# A nanobody against a DUF3168 domain-containing protein

Near the end of a helix in our target, a DUF3168 domain-containing protein, sat an arginine that the starting nanobody surrounded with aromatic rings and paired with an aspartate. Let's explore the site around it.

The target sequence: MDPQQEIFTELRARLLRLFPNSVYDGALPDASTPYPFLYLGESTADDDANKSAVFGEVTQSVHVWMADVKKRGTLSSMMLDVKKVARAINRTKNFQWQVSGIHQTILPDKTTKTPLLHGVVEMTFSFS

The starting nanobody: EVQLVESGGGLVQAGGSLRLSCVASGITVSTSLLAWYRQPPGNERDWVATIVLSFTLYADSVKGRFTVSRDNAKNTLYLQMNSLEPEDTATYYCWDLKSDIWGQGTLVTVSS

Co-folded model of the target and the binder:
Amino acid sequence: MDPQQEIFTELRARLLRLFPNSVYDGALPDASTPYPFLYLGESTADDDANKSAVFGEVTQSVHVWMADVKKRGTLSSMMLDVKKVARAINRTKNFQWQVSGIHQTILPDKTTKTPLLHGVVEMTFSFS
Amino acid sequence: EVQLVESGGGLVQAGGSLRLSCVASGITVSTSLLAWYRQPPGNERDWVATIVLSFTLYADSVKGRFTVSRDNAKNTLYLQMNSLEPEDTATYYCWDLKSDIWGQGTLVTVSS
């Protein structure tokens, strides 16, 4: 079983259970999509093995877009929600998980006519 | 041990109101990520509302009629349901993200 796929699927499922109409992956949603929304972005995986077990880390990003630049506190709170979701995942079908690191960034997004706030939560999940 | 107990369901006429309670133990409702779902007879569970740290979200079918709130002193999540319609008939469940625990559910029947 692929640990990268297992943690992606579980993270997506939990986020969708909280935000059923606001979680995307693959292609970014179209311009009419209501803000805020979440997007599961880049993922990388590294594993190692000994004679008894496979273990390693998966890094998965979650992006949050917010339409109102005055709502930095709301964005920060939503990024905390994402971190709580990630930390709640302790096991999937074939692996046990622990969040071993989080890197977060808040950026202005100037790719649209109306400025957006863009949060990135990059979470590293250790598996065994 | 985490436990969620829903109550407040019952039979109500269309246009009426009910308030459901989800009493929690083993978690702190004020800082928890929580959701209400409902399961109509013979159907799958449908999302109703979510309360997170930053805001509350509602399904389009209940927006404007239902309100989620927390009572931190009683460690309880509420769902206030107004202008009830027969289509709101379902067993209502609360769900806690961290524990991944569902309550036992409380039945709401809306008669026409």

Every structure and binding effect here was a computed estimate, and it would take experiments to confirm them. Residues are numbered sequentially along each chain, not by an antibody scheme.

That arginine was the target's R17. The site took in its helix, the loop that followed at F19 and P20, and another helix running through S77, D81, K84 and V85. Each candidate was made from the best design so far, the parent, and its mutations were carried forward only if it came out ahead.

## Around the target's L18 and R17

The first candidate carried L97G, in CDR3, and came out far behind in the prediction. The nanobody's leucine had rested against the target's R14, L18 and V85, while its backbone hydrogen-bonded to R14. With glycine, the nanobody could not be placed reliably. Removing the side chain probably left that surface uncovered and loosened the loop.

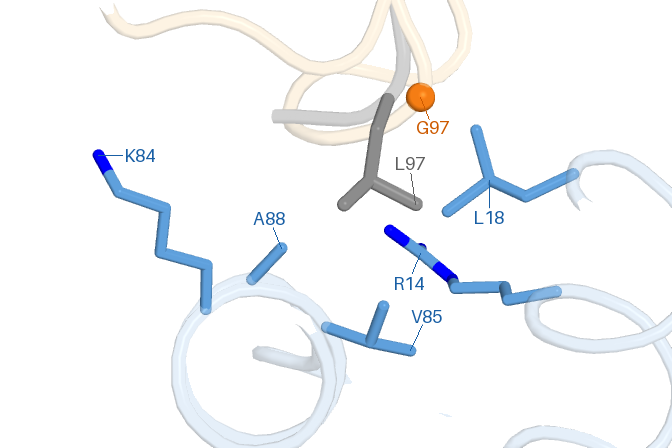
L97G overlaid on the parent's pose near R14, L18 and V85, with the old side chain gray, the new one orange and target residues blue. Each close-up shows one of several predicted models, with close polar atoms joined by dashes; the description keeps to bonds found in a majority of the models.

With V52I, in CDR2, computed binding fell sharply. The valine had sat against the target's F19 and D81, and the isoleucine version had no dependable binding position. Isoleucine adds only one carbon, so I would infer a tight space, although the contacts alone did not show why the penalty was so large.

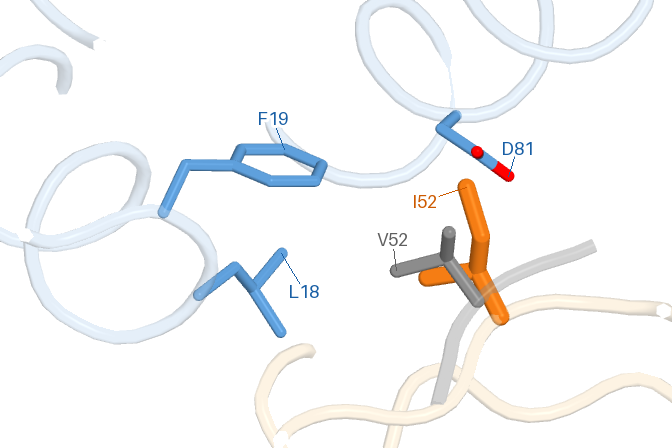
V52I overlaid on the parent's pose, beside the target's L18, F19 and D81.

Next came L33K, in CDR1, which was predicted to impair binding severely. The leucine had touched the target's L18, D81 and K84. You might expect lysine to pair with D81, but no convincing complex emerged. It may have been costly to bury a charge beside L18, with the target's positive K84 close by.

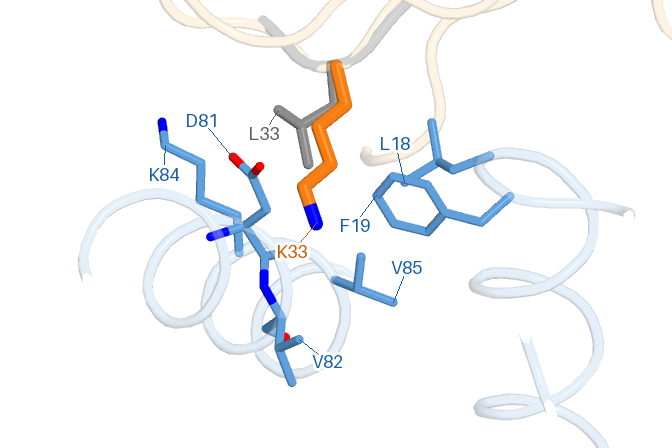
L33K overlaid on the parent's pose, among the target's L18, D81, K84 and V85.

The opposite charge, L33E, also made the modelled interaction weaker, though less drastically. The placement was again uncertain. Glutamate could in principle pair with the target's K84, but it would also face D81 and L18. Together, these candidates suggested that the spot suited a neutral, hydrophobic side chain.

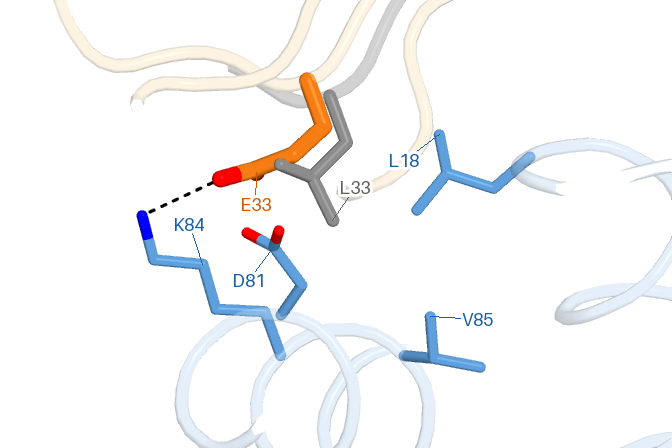
L33E with the target's L18, D81, K84 and V85.

Back in CDR3, L97D was predicted to be strongly deleterious. The leucine's contacts with the target's R14, L18 and V85 gave way to an unresolved interface. Despite the nearby arginine, a short, charged side chain was probably a poor cover for this largely nonpolar patch.

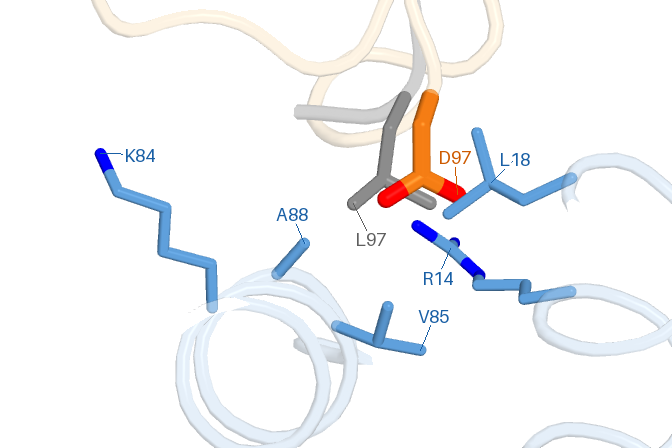
L97D overlaid on the parent's pose, near the target's R14, L18 and V85.

D100Y, further along CDR3, sent computed binding steeply down. The aspartate had formed the salt bridge with the target's R17, and with tyrosine there was no trustworthy arrangement of the two proteins. An aromatic ring can stack against arginine, but here it apparently could not stand in for the negative charge.

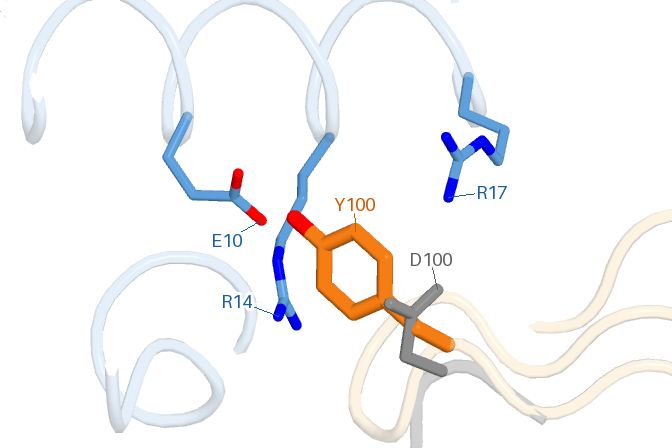
D100Y overlaid on the parent's pose, facing the target's E10, R14 and R17.

## The helix carrying S77, D81 and K84

The candidate with S54H, in CDR2, came out ahead in the prediction and became the parent. Serine had touched the target's S77 and hydrogen-bonded to D81. Histidine kept the S77 contact and moved its hydrogen bond there, while the nanobody's L53 stopped resting against D81. Histidine's longer reach may have suited S77, but this trade did not clearly explain the gain.

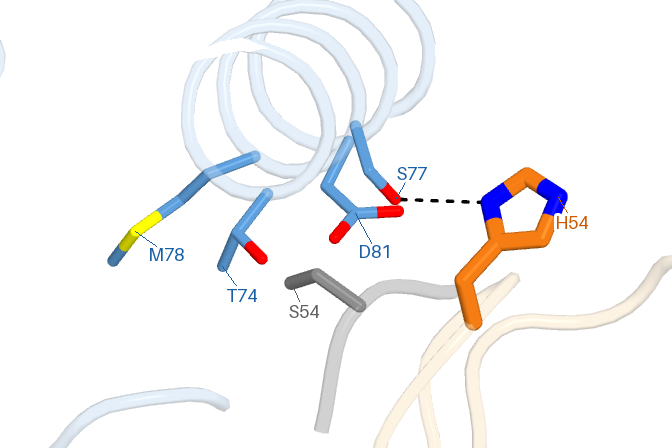
S54H beside the target's T74, S77, M78 and D81.

Then T31D in CDR1 and F55G in CDR2 arrived together, and the modelled interaction got stronger. Position 31 kept its backbone hydrogen bond to the target's K84. The phenylalanine had leaned on the target's M78, whereas glycine made no lasting contact. Aspartate may have complemented K84's charge, or glycine may have let CDR2 relax, but neither mutation was tested alone. Both were carried forward, alongside H54.

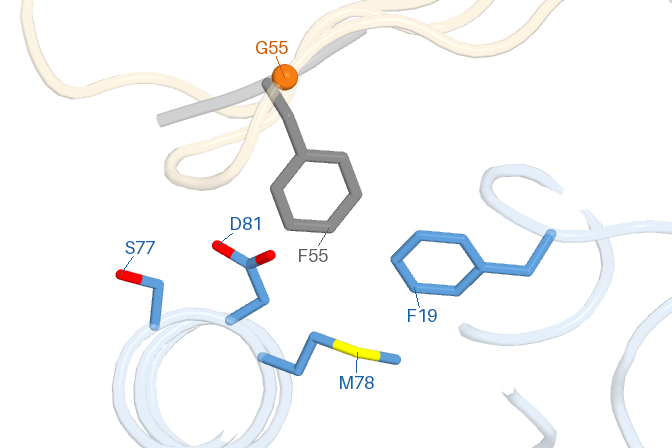
F55G with the target's F19, S77, M78 and D81.

## The center of the site and its charged flanks

Combining L33A with D100S was predicted to impair binding badly. In this parent, the nanobody's L33 lay against the target's L18, D81 and K84, and D100 formed salt bridges with both R14 and R17, despite the like charge of E10 nearby. The candidate had no well-defined placement. It gave up hydrophobic bulk and a charge at once, and either loss could have been responsible.

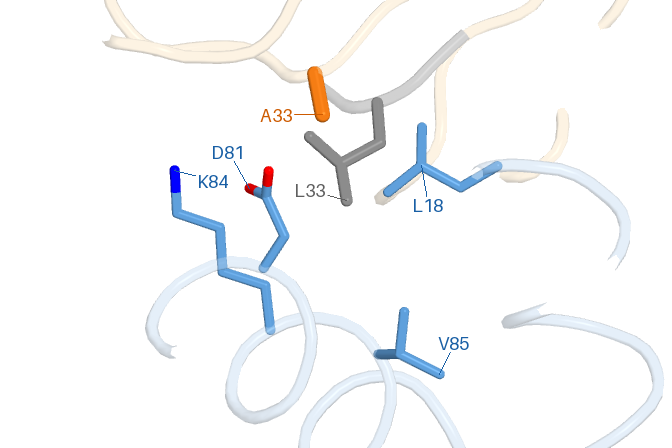
L33A among the target's L18, D81, K84 and V85.

Another pair, T50Y in CDR2 and L97S in CDR3, finished far behind the parent in the prediction. The threonine had touched the target's L18 and hydrogen-bonded to its backbone, while the leucine had spanned R14, L18, V85 and A88. How the candidate would sit was unclear. Tyrosine may have been too large, serine too small, or both.

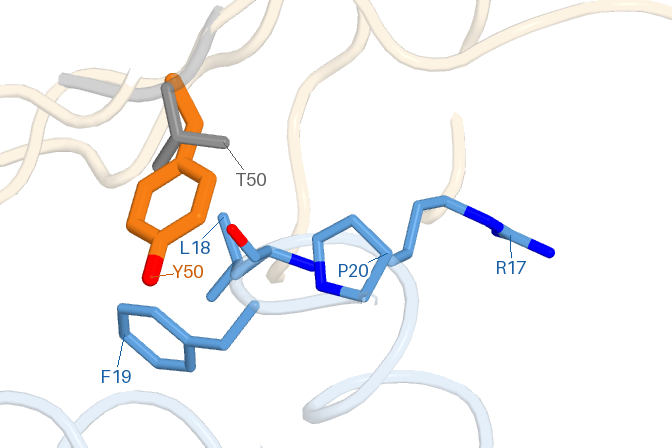
T50Y overlaid on the parent's pose, next to the target's R17, L18, F19 and P20.

For T50K, made on its own, computed binding dropped a long way, and no reliable complex was found. Threonine's small side chain could offer both a hydroxyl to the backbone of the target's L18 and a methyl group for nonpolar contact. A long, charged lysine was unlikely to reproduce that close fit.

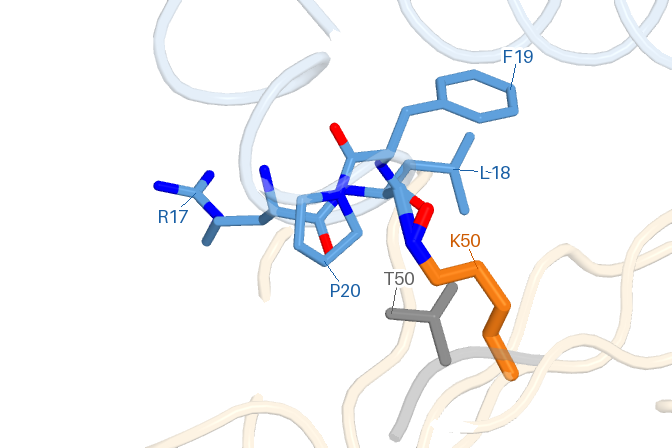
T50K next to the target's R17, L18, F19 and P20.

W95G, in CDR3, made the modelled interaction much weaker. The tryptophan had lain against the target's R17 and L18, offering a broad ring suited to both arginine and leucine. Glycine left the docking uncertain, presumably because nothing filled the space the ring had occupied.

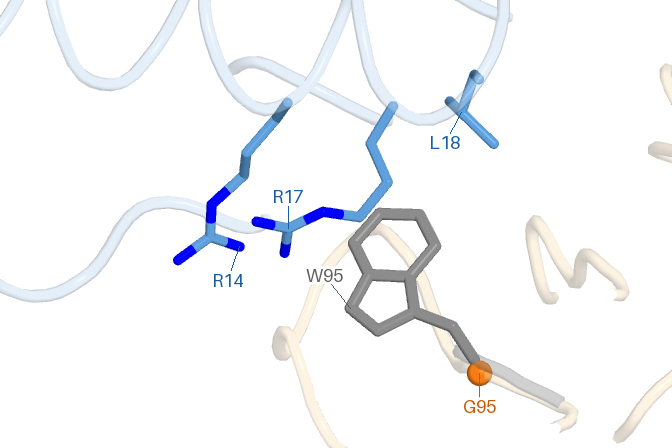
W95G overlaid on the parent's pose, near the target's R14, R17 and L18.

Together, L53R in CDR2 and W95E in CDR3 were predicted to be highly deleterious. The leucine had touched the target's L80 and made a backbone hydrogen bond to D81, and the tryptophan had covered R17 and L18. Each new charge had a possible partner nearby, yet no credible interface formed. Losing the ring might have been enough, as W95G suggested, so the arginine's own effect remained unknown.

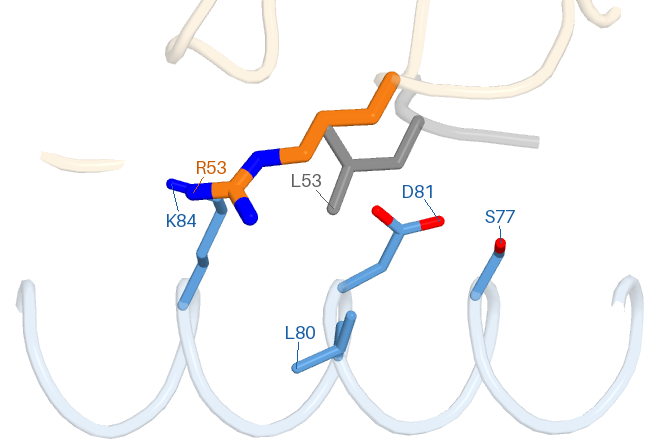
L53R overlaid on the parent's pose, along the target's S77, L80, D81 and K84.

L97Q was predicted to be about neutral, and the parent stayed. Glutamine kept the backbone hydrogen bond to the target's R14 and the contacts with L18 and V85, but no longer rested against R14 or A88. The nanobody's K98 picked up A88, while D100 lost its contact and salt bridge with R14. Set beside glycine and aspartate, this suggested that position 97 needed an uncharged side chain with enough reach, and could tolerate a polar tip.

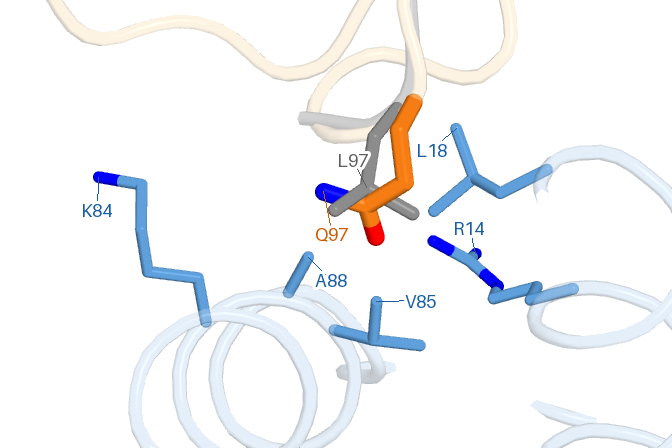
L97Q with the target's R14, L18, K84, V85 and A88.

With L33R, the candidate came out well behind in the prediction. The leucine's seat among the target's L18, D81 and K84 was replaced by no settled arrangement. As with lysine and glutamate, the likely difficulty was putting a charge where a hydrophobic side chain had fitted.

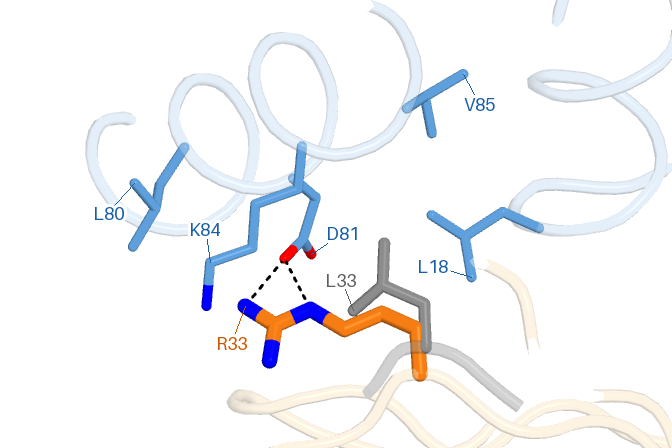
L33R among the target's L18, L80, D81, K84 and V85.

## The edges near S77 and A88

H54S, which restored the original serine, was predicted to improve binding and was carried forward. In this parent, the histidine only grazed the target's S77. Serine settled against S77 and M78 and hydrogen-bonded to D81 through both side chain and backbone, and the nanobody's V52 gained contact with the target's L18.

Notice that the opposite mutation had been favored earlier, before T31D and F55G. Perhaps removing the neighboring phenylalanine let a small residue draw closer to the helix. The preference at position 54 seemed to depend on its surroundings.

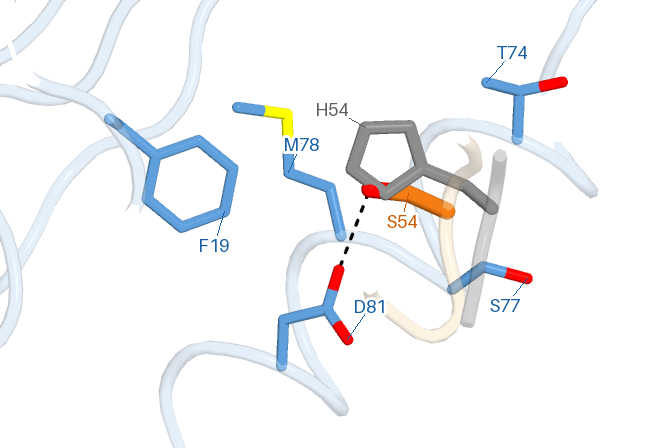
H54S beside the target's F19, S77, M78 and D81.

With K98V, in CDR3, computed binding went down markedly. The lysine had only brushed the target's A88, and valine made similarly faint contact with R14, K84 and A88. The losses lay elsewhere: the nanobody's D31 and L97 gave up their backbone hydrogen bonds to K84 and R14, respectively, and its Y37 no longer rested against R17. The branched valine may have reshaped CDR3 and shifted the whole interface.

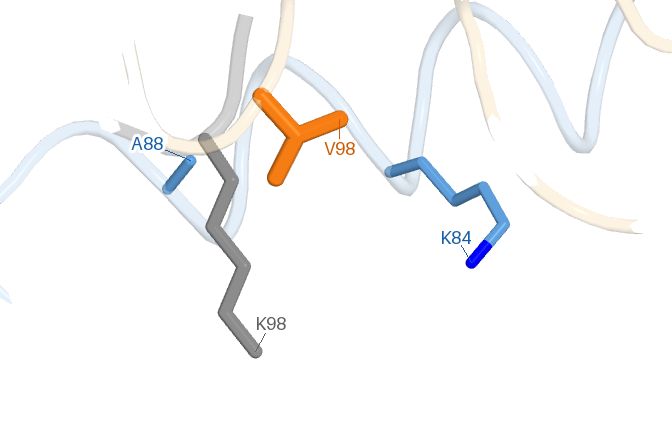
K98V near the target's K84 and A88.

## What this target wanted from a binder

The best design was the H54S candidate, which differed from the start only by T31D and F55G. It came out far ahead of the starting nanobody in the prediction, with a confidently modelled interface.

Its sequence: EVQLVESGGGLVQAGGSLRLSCVASGITVSDSLLAWYRQPPGNERDWVATIVLSGTLYADSVKGRFTVSRDNAKNTLYLQMNSLEPEDTATYYCWDLKSDIWGQGTLVTVSS

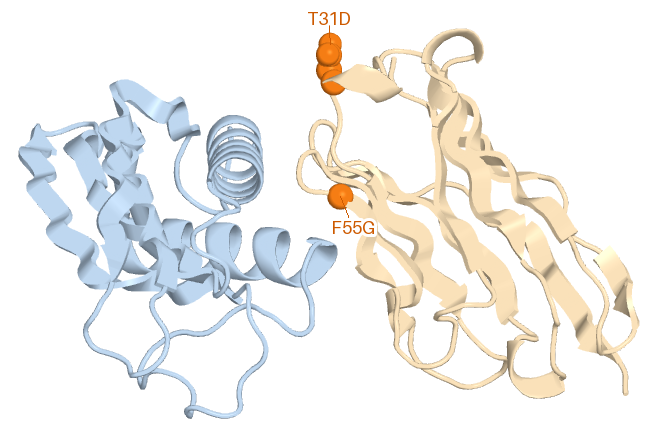
The final complex, with the target pale blue, the nanobody pale orange and the side chains that differ from the start as orange spheres.

The predictions favored close, uncharged cover around the target's L18. On the nanobody, that meant leucine at 33, a compact threonine at 50, valine at 52, the broad tryptophan ring at 95, and leucine or glutamine at 97. For the target's R14 and R17, they favored an acidic side chain at 100. The framework's Y37 and W102 also flanked R17, but were never varied.

Along the other helix, the favored design made backbone hydrogen bonds from positions 31 and 53 to the target's K84 and D81. With aspartate at 31 and glycine at 55, a small, hydrogen-bonding serine was preferred at 54.

The predictions argued against charges at 33, lysine at 50, aspartate at 97, extra bulk at 52, stripping the side chain from 95 or 97, and trading the charge at 100 for a ring. They also disfavored valine at 98, where a residue that scarcely met the target appeared to support the contacts around it.